Scientist: The target is an NYN domain-containing protein from Actinomycetota.

Target sequence: MPRRPARRAATPASQPPDASTQRTVLVDAENVRRSIWPNIPGDELVALSEDWAREHEVDVVVVFEREGETADEWLIREAARFSPYWLVTSDRELRELAGRGAERVIGGGSFARELLKRR

Starting nanobody binder, numbered sequentially along the chain: QVQLQESGGGLVQAGGSLRLSCAASGTIFSRWSSGWYRQAPGKERELVASIGLGFGTNYADSVKGRFTISRDNAKNTVYLQMNSLKPEDTAVYYCAVSRSAFIDDESSAAYWGQGTQVTVSS

In silico complex, binder last:
Amino acid sequence: MPRRPARRAATPASQPPDASTQRTVLVDAENVRRSIWPNIPGDELVALSEDWAREHEVDVVVVFEREGETADEWLIREAARFSPYWLVTSDRELRELAGRGAERVIGGGSFARELLKRR
Amino acid sequence: QVQLQESGGGLVQAGGSLRLSCAASGTIFSRWSSGWYRQAPGKERELVASIGLGFGTNYADSVKGRFTISRDNAKNTVYLQMNSLKPEDTAVYYCAVSRSAFIDDESSAAYWGQGTQVTVSS
């Protein structure tokens, strides 16, 4: 969900993330959001992932499909730039292709349930 | 805390150019996707341009060919070069970032700056 500049909006209490001192968690957005019913709205997935990452002192990047490029294609190409990284997906092919360089691979459903405990 | 500081706005004649800058502390733009939104009086905020972590860009149809988004990771700065400005471009322009790898109509930005006013006179 986009944030608006508003007088009453609370400034996040979290510290800004320190560059490259933490794991980056790469999230296959469609795999995670569709792993649970009702599906998690995209904006909500980003917000929940950010809150989770802050609490666990990691970075997070949430990858959606975009025009001309699937999340899988992006992750296969770009994941190594984020080493050390964890990959979140249950897609078998993606785990084999992008997960090979990952320090850890987490299932999409497991991650979705972890995020939703925080609602 | 993510802090974004826009600059470069102002008053310009139609046909002119402006370059907006968005500076942030740390390495925000190398690890967050970014973009520019604008909001004219009485209108909804709209995405103008975005640049993803993999160097892909996206532009609103109304600005294609006239505006260029770019990123300098060493300076932790994102730019919006605005050429051939029209009165319809008059708005407050907001720099924005997201933990989504890319910002588009379906992926929203998480944080915005305070905005900078751009006014294009006839």
């Amino acid at each position: 969900m986009p944030r608006r500049p508003a007088r009453r909006a609370a400034t996040p209490a979290s510290q800004p993330p320190d560059a490259s001192t933490q794991r980056t968690v790469l999230v296959d957005a469609e795999n995670v959001r569709r792993s649970i019913w009702p599906n998690i709205p995209g904006d909500e997935l980003v917000a929940l992932s950010e809150d989770w990452a802050r609490e666990h002192e990691v970075d997070v990047v949430v990858v959606f499909e975009r025009e001309g490029e699937t999340a899988d294609e992006w992750l296969i190409r770009e994941a190594a730039r984020f080493s050390p990284y964890w990959l979140v997906t249950s897609d078998r092919e993606l785990r084999e292709l992008a997960g090979r360089g990952a320090e850890r691979v987490i299932g999409g459903g497991s991650f979705a349930r972890e995020l939703l405990k925080r609602r | 805390q993510v802090q974004l500081q826009e600059s470069g706005g102002g008053l310009v004649q139609a046909g002119g150019s402006l370059r907006l800058s968005c500076a942030a502390s740390g390495t925000i733009f190398s690890r967050w996707s970014s973009g520019w939104y604008r909001q004219a009086p009485g209108k909804e905020r709209e995405l103008v341009a975005s640049i993803g972590l993999g160097f892909g860009t996206n532009y609103a149809d109304s600005v294609k060919g006239r505006f260029t988004i770019s990123r300098d990771n060493a300076k932790n700065t994102v730019y919006l070069q605005m050429n051939s400005l029209k009165p319809e471009d008059t708005a407050v322009y907001y720099c924005a970032v997201s933990r989504s790898a890319f910002i588009d109509d379906e992926s929203s930005a998480a944080y915005w700056g305070q905005g900078t006013q751009v006014t294009v006179s006839s």

Colleague: All structures and binding effects here are a model's predictions, presumably reasonable guesses, rather than measurements.

Scientist: True or false: L53G with G56A, in the binder's CDR2, would favor binding.

Colleague: False; predicted binding is far worse. Leu53 rests against the target's Val61 and Phe82, while Gly56 grazes its Arg66. The mutant has no reliable placement. Stripping away a hydrophobic side chain is a plausible cause, but restricting the flexible glycine could also matter.

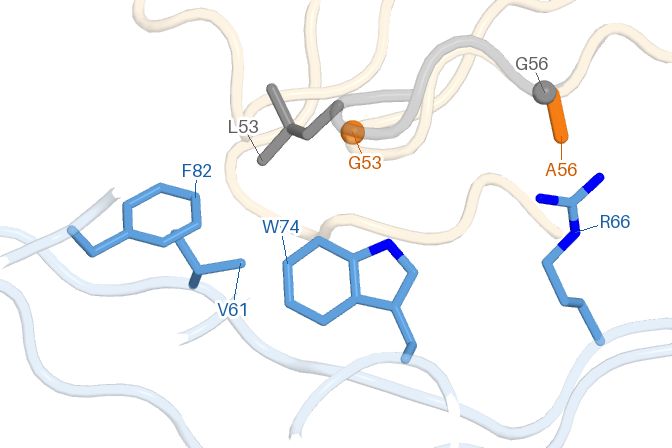
L53G and G56A overlaid on the parent pose near target Val61, Arg66 and Phe82, with old side chains gray, new ones orange and target residues blue. Here and below, any dashes link polar atoms that lie close in one sampled model; the discussion ignores those that don't recur across predictions.

Scientist: Does W32A, in CDR1, improve complementarity at the interface?

Colleague: No, modelled binding worsens sharply. Trp32 lies against Glu50 on a target helix, and with alanine the model finds no convincing complex. A methyl group presumably cannot replace the ring's broad surface.

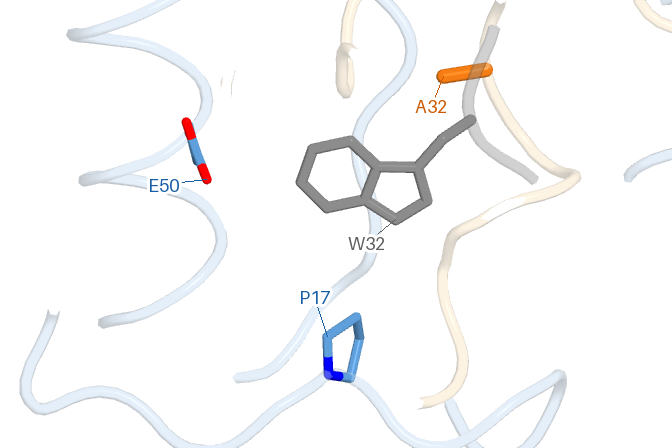
W32A overlaid on the parent pose, with target Pro17 and Glu50.

Scientist: Does R99F, in CDR3, enhance binding?

Colleague: No, it greatly reduces predicted binding. Arg99 forms a salt bridge with the target's Asp59, leans on Glu50 and Val60, and hydrogen-bonds backbone to backbone with Val62. Phenylalanine leaves the pose uncertain, probably because an uncharged ring suits this acidic spot poorly.

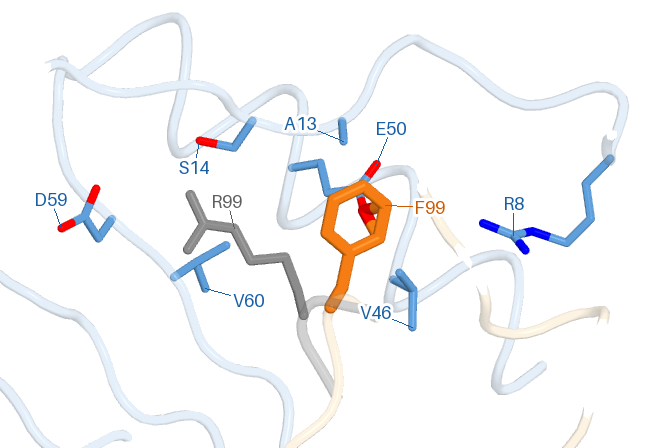
R99F with target Val46, Glu50, Asp59 and Val60.

Scientist: If we make F102Y in CDR3, do we lose affinity?

Colleague: No, we are predicted to gain it. Both rings lie against the target's Arg66, but the pose shifts: the binder's Phe55 gains a backbone hydrogen bond to Arg66, and its Arg99 gains a salt bridge with Glu50. The added hydroxyl may therefore help indirectly. F102Y joins the parent sequence.

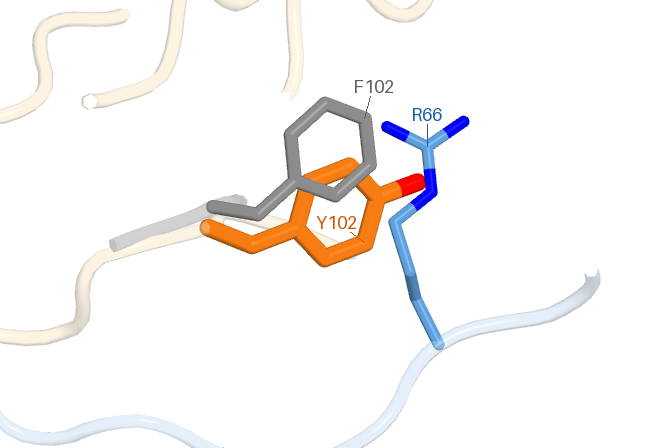
F102Y beside target Arg66.

Scientist: With R31H in CDR1, does the binder hold more tightly than the parent sequence?

Colleague: No, computed binding is weaker. Arg31 makes a salt bridge with the target's Asp59 and a hydrogen bond to Gln22. Histidine still touches and hydrogen-bonds to Asp59, but those arginine interactions go, and the shifted pose loses the bond from binder Phe55 to Arg66. A shorter, mostly neutral side chain seems only a partial substitute.

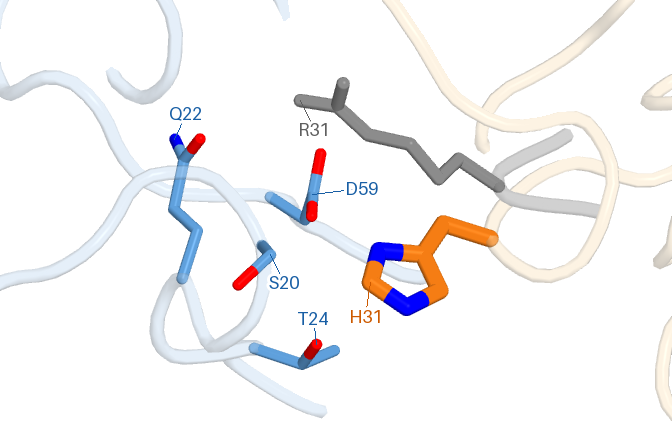
R31H with target Gln22, Thr24 and Asp59.

Scientist: True or false: A110L, in CDR3, would favor binding.

Colleague: True, and the predicted gain is large. Alanine only brushes the target's Glu50, whereas leucine settles against Val46, Ala47 and Glu50 along the helix. The pose shifts, costing the binder's Leu53, Gly54 and Phe55 their backbone hydrogen bonds to Trp74, Arg77 and Arg66, respectively. The new hydrophobic contact apparently outweighs that. A110L enters the parent sequence.

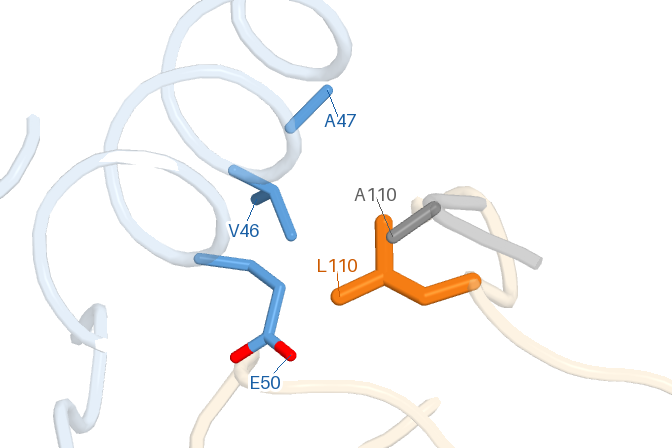
A110L with target Val46, Ala47 and Glu50.

Scientist: Does G54L, in CDR2, improve complementarity?

Colleague: No, predicted binding is much worse. Gly54 skims the target's Trp74, Glu78 and Arg81, and the leucine mutant cannot be placed with confidence. There may be too little room beside that helix, or the loop may need glycine's flexibility.

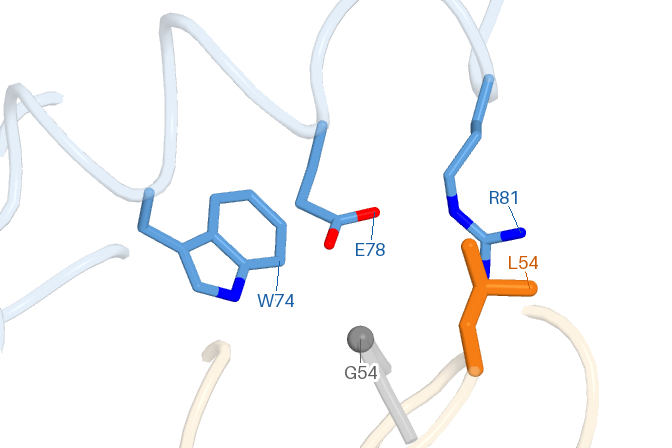
G54L overlaid on the parent pose, with target Trp74, Glu78 and Arg81.

Scientist: Does R31Y enhance binding?

Colleague: No, it reduces modelled binding severely. Arg31's salt bridge with the target's Asp59 gives way to an uncertain complex. Tyrosine can donate a hydrogen bond, but it lacks the positive charge this site appears to favor.

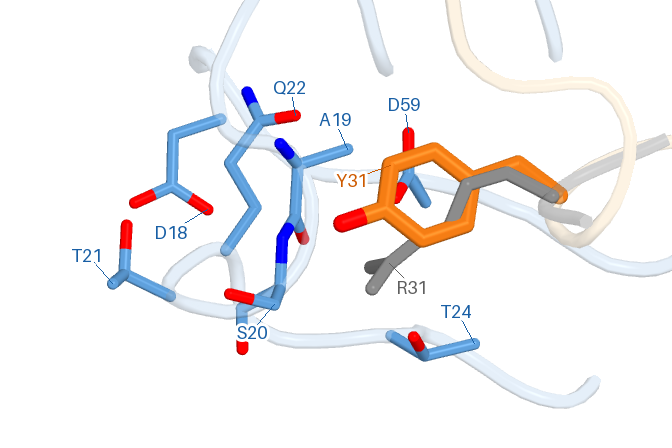
R31Y overlaid on the parent pose, with target Gln22, Thr24 and Asp59.

Scientist: If we make S98V and R99K in CDR3, do we lose affinity?

Colleague: Yes, predicted affinity falls steeply. Ser98 just grazes the target's Val46, while Arg99 bridges Glu50 and Asp59. No dependable pose remains. Lysine keeps the charge but may not span both acids as arginine's broad tip does, though the valine could also be responsible.

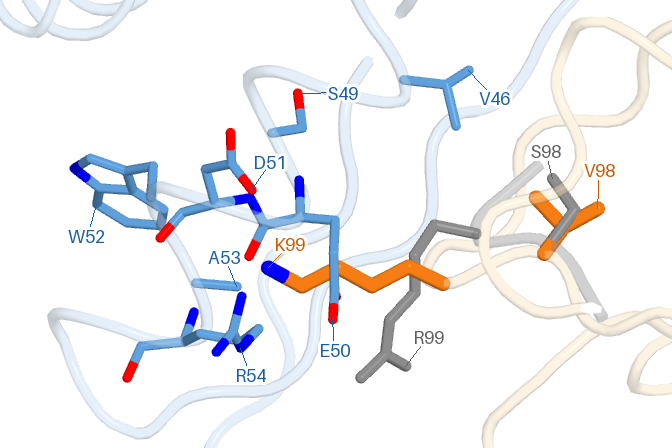
S98V and R99K overlaid on the parent pose, with target Val46 and Glu50.

Scientist: Does the L110F variant bind more tightly than the parent sequence?

Colleague: No, binding is expected to be far weaker. Leu110 fits against the target's Val46, Ala47 and Glu50, but phenylalanine yields no credible arrangement. Since alanine also does worse than leucine, size and shape seem to matter here as well as hydrophobicity.

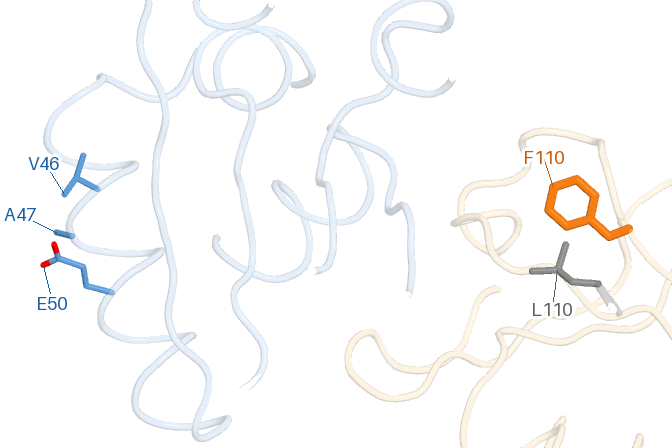
L110F with target Val46, Ala47 and Glu50.

Scientist: True or false: R31E would favor binding.

Colleague: False; it is predicted to disfavor binding strongly. Arg31 pairs with the target's Asp59, and with glutamate the placement becomes unreliable. Reversing the charge probably turns attraction into repulsion.

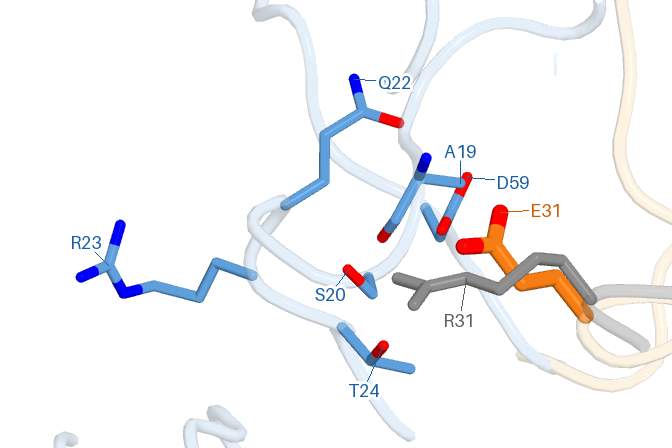
R31E overlaid on the parent pose, with target Gln22, Arg23 and Asp59.

Scientist: Does A101L, in CDR3, improve complementarity?

Colleague: No, computed binding worsens greatly. Ala101 hydrogen-bonds backbone to backbone with the target's Val62 and nestles against Val63 and Trp74. With leucine, the model cannot settle on a complex. The extra bulk likely pushes the loop away from the target strand.

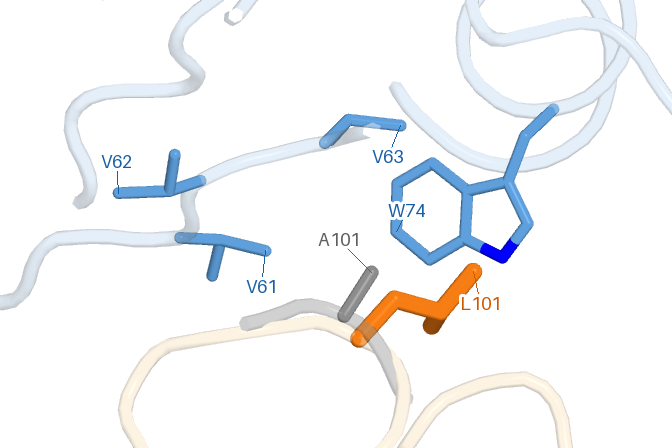
A101L overlaid on the parent pose, with target Val62, Val63 and Trp74.

Scientist: Does L53G together with Y102Q enhance binding?

Colleague: No, predicted binding drops sharply. In the parent sequence, Leu53 touches the target's Val61 and makes a backbone hydrogen bond to Arg81. Tyr102 lies against Arg66 and hydrogen-bonds to the backbone of Phe64, Glu65 and Arg66. The mutant's pose is unresolved. Both mutations remove contact surface, so neither can be singled out.

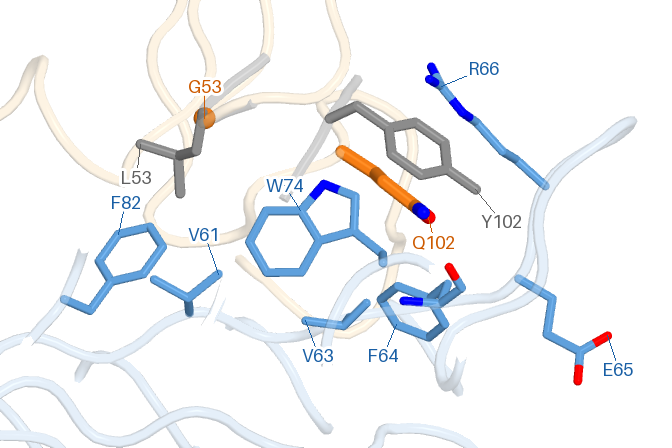
L53G and Y102Q overlaid on the parent pose, with target Val61, Phe64, Glu65 and Arg66.

Scientist: If we make L53I in CDR2 and S100T in CDR3, do we lose affinity?

Colleague: No, the model predicts a gain. Ile53 keeps contact with the target's Val61 and adds Phe82, though the backbone bond to Arg81 goes. Where Ser100 only skims Val46, Val62 and Phe64, Thr100 sits firmly against Val46 and Phe64. Both branched side chains plausibly fill hydrophobic space better, but their contributions cannot be separated. Both join the parent sequence.

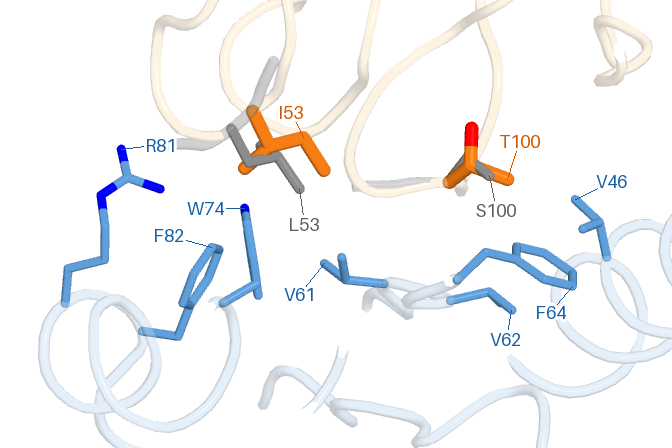
L53I and S100T with target Val46, Val61, Phe64 and Phe82.

Scientist: With T100P and Y111N in CDR3, is binding tighter than for the parent sequence?

Colleague: No, it is predicted to be much weaker. Thr100 contacts the target's Val46 and Phe64, and Tyr111 both touches and hydrogen-bonds to Glu50. The mutant has no trustworthy pose. Proline could distort the backbone that pairs with the target strand, or asparagine could be too short to replace tyrosine.

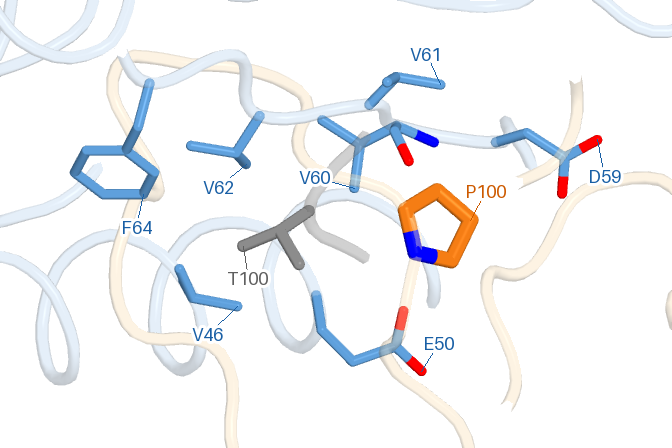
T100P overlaid on the parent pose, with target Val46, Val62 and Phe64.

Scientist: True or false: S98N with L110F would favor binding.

Colleague: False; modelled binding is far poorer. Asn98, like serine, only grazes the target's Val46, while Phe110 keeps none of leucine's steady contact with the helix. The pose shifts, taking binder Trp32 off Glu50 and binder Arg99 off Val60. L110F is the likelier cause, since it is damaging alone.

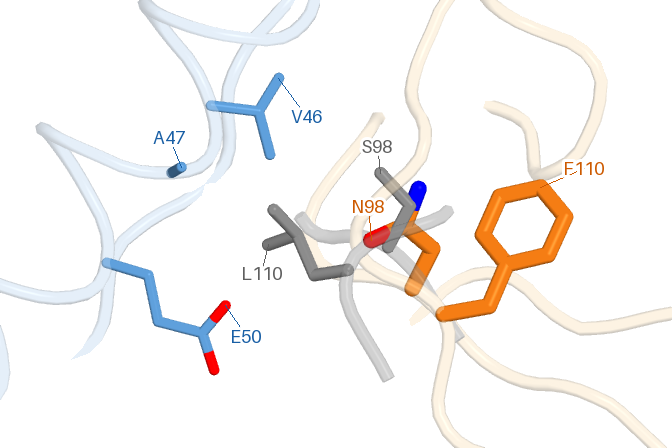
S98N and L110F with target Val46, Ala47 and Glu50.

Scientist: Does R31G with R99S improve complementarity?

Colleague: No, predicted binding worsens drastically. Both arginines form salt bridges with the target's Asp59, and Arg99 also pairs with Glu50. Without them, no convincing complex emerges, presumably because these acids lose their positive partners.

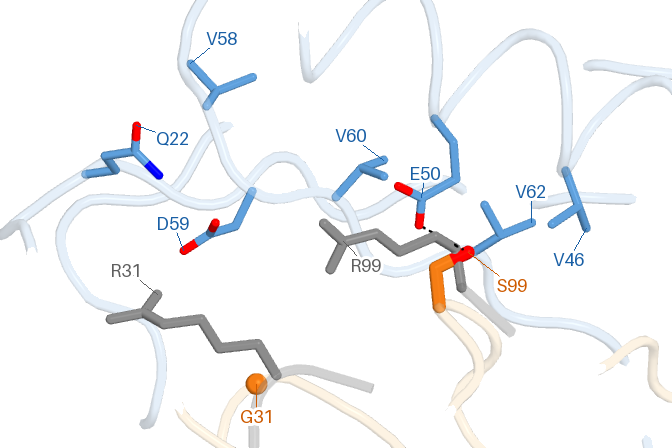
R31G and R99S with target Glu50, Asp59 and Val60.

Scientist: Does F55L, in CDR2, enhance binding?

Colleague: No, predicted binding is about the same. Neither side chain holds a consistent contact with the target, which probably explains the indifference. The parent sequence keeps Phe55.

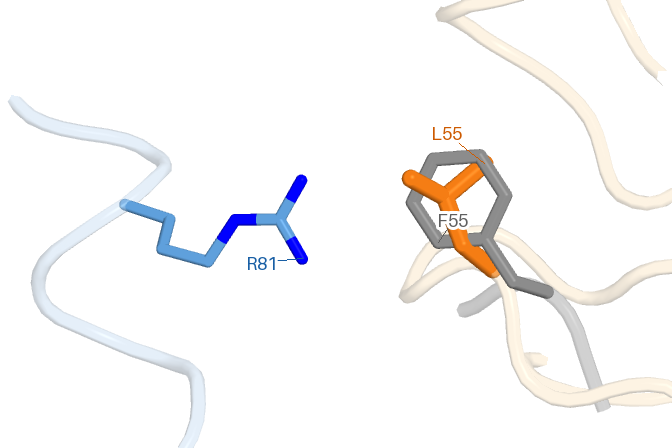
F55L with target Arg81.

Scientist: Which design is best overall?

Colleague: The one carrying L53I, S100T, F102Y and A110L. Its interface is confidently modelled, and its predicted binding is far better than the starting nanobody's.

Final sequence: QVQLQESGGGLVQAGGSLRLSCAASGTIFSRWSSGWYRQAPGKERELVASIGIGFGTNYADSVKGRFTISRDNAKNTVYLQMNSLKPEDTAVYYCAVSRTAYIDDESSALYWGQGTQVTVSS

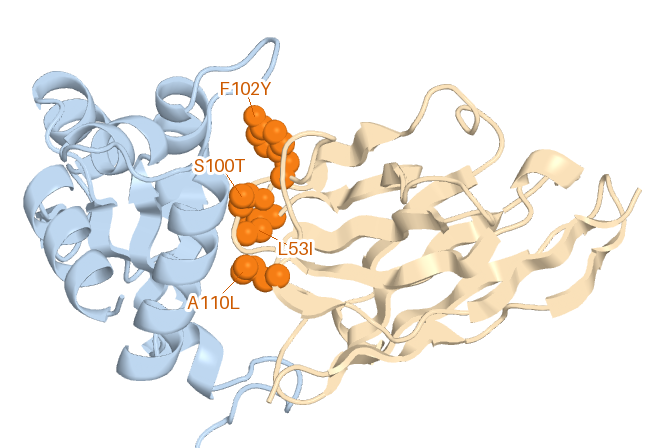
The final complex, with the target pale blue, the binder pale orange and side chains differing from the start as orange spheres.

Scientist: What does this target want from a binder?

Colleague: The predictions favor a CDR3 whose backbone pairs with the target strand at Val62, through binder residues 99 and 101, with a small alanine at 101. They favor arginines at binder positions 31 and 99 to meet the target's Asp59, with Arg99 also reaching Glu50. The binder's Trp32 and Tyr111 supply rings against Glu50, and tyrosine is preferred to phenylalanine at 102, beside the target's Arg66.

The hydrophobic patches appear to want closely fitted side chains: leucine at binder position 110 against the target's Val46 and Ala47, and, supported only as a pair, isoleucine at 53 against Val61 and Phe82 with threonine at 100 against Val46 and Phe64. The predictions argue against replacing either arginine, shrinking Trp32, putting leucine at 54 or 101, or enlarging Leu110 to phenylalanine.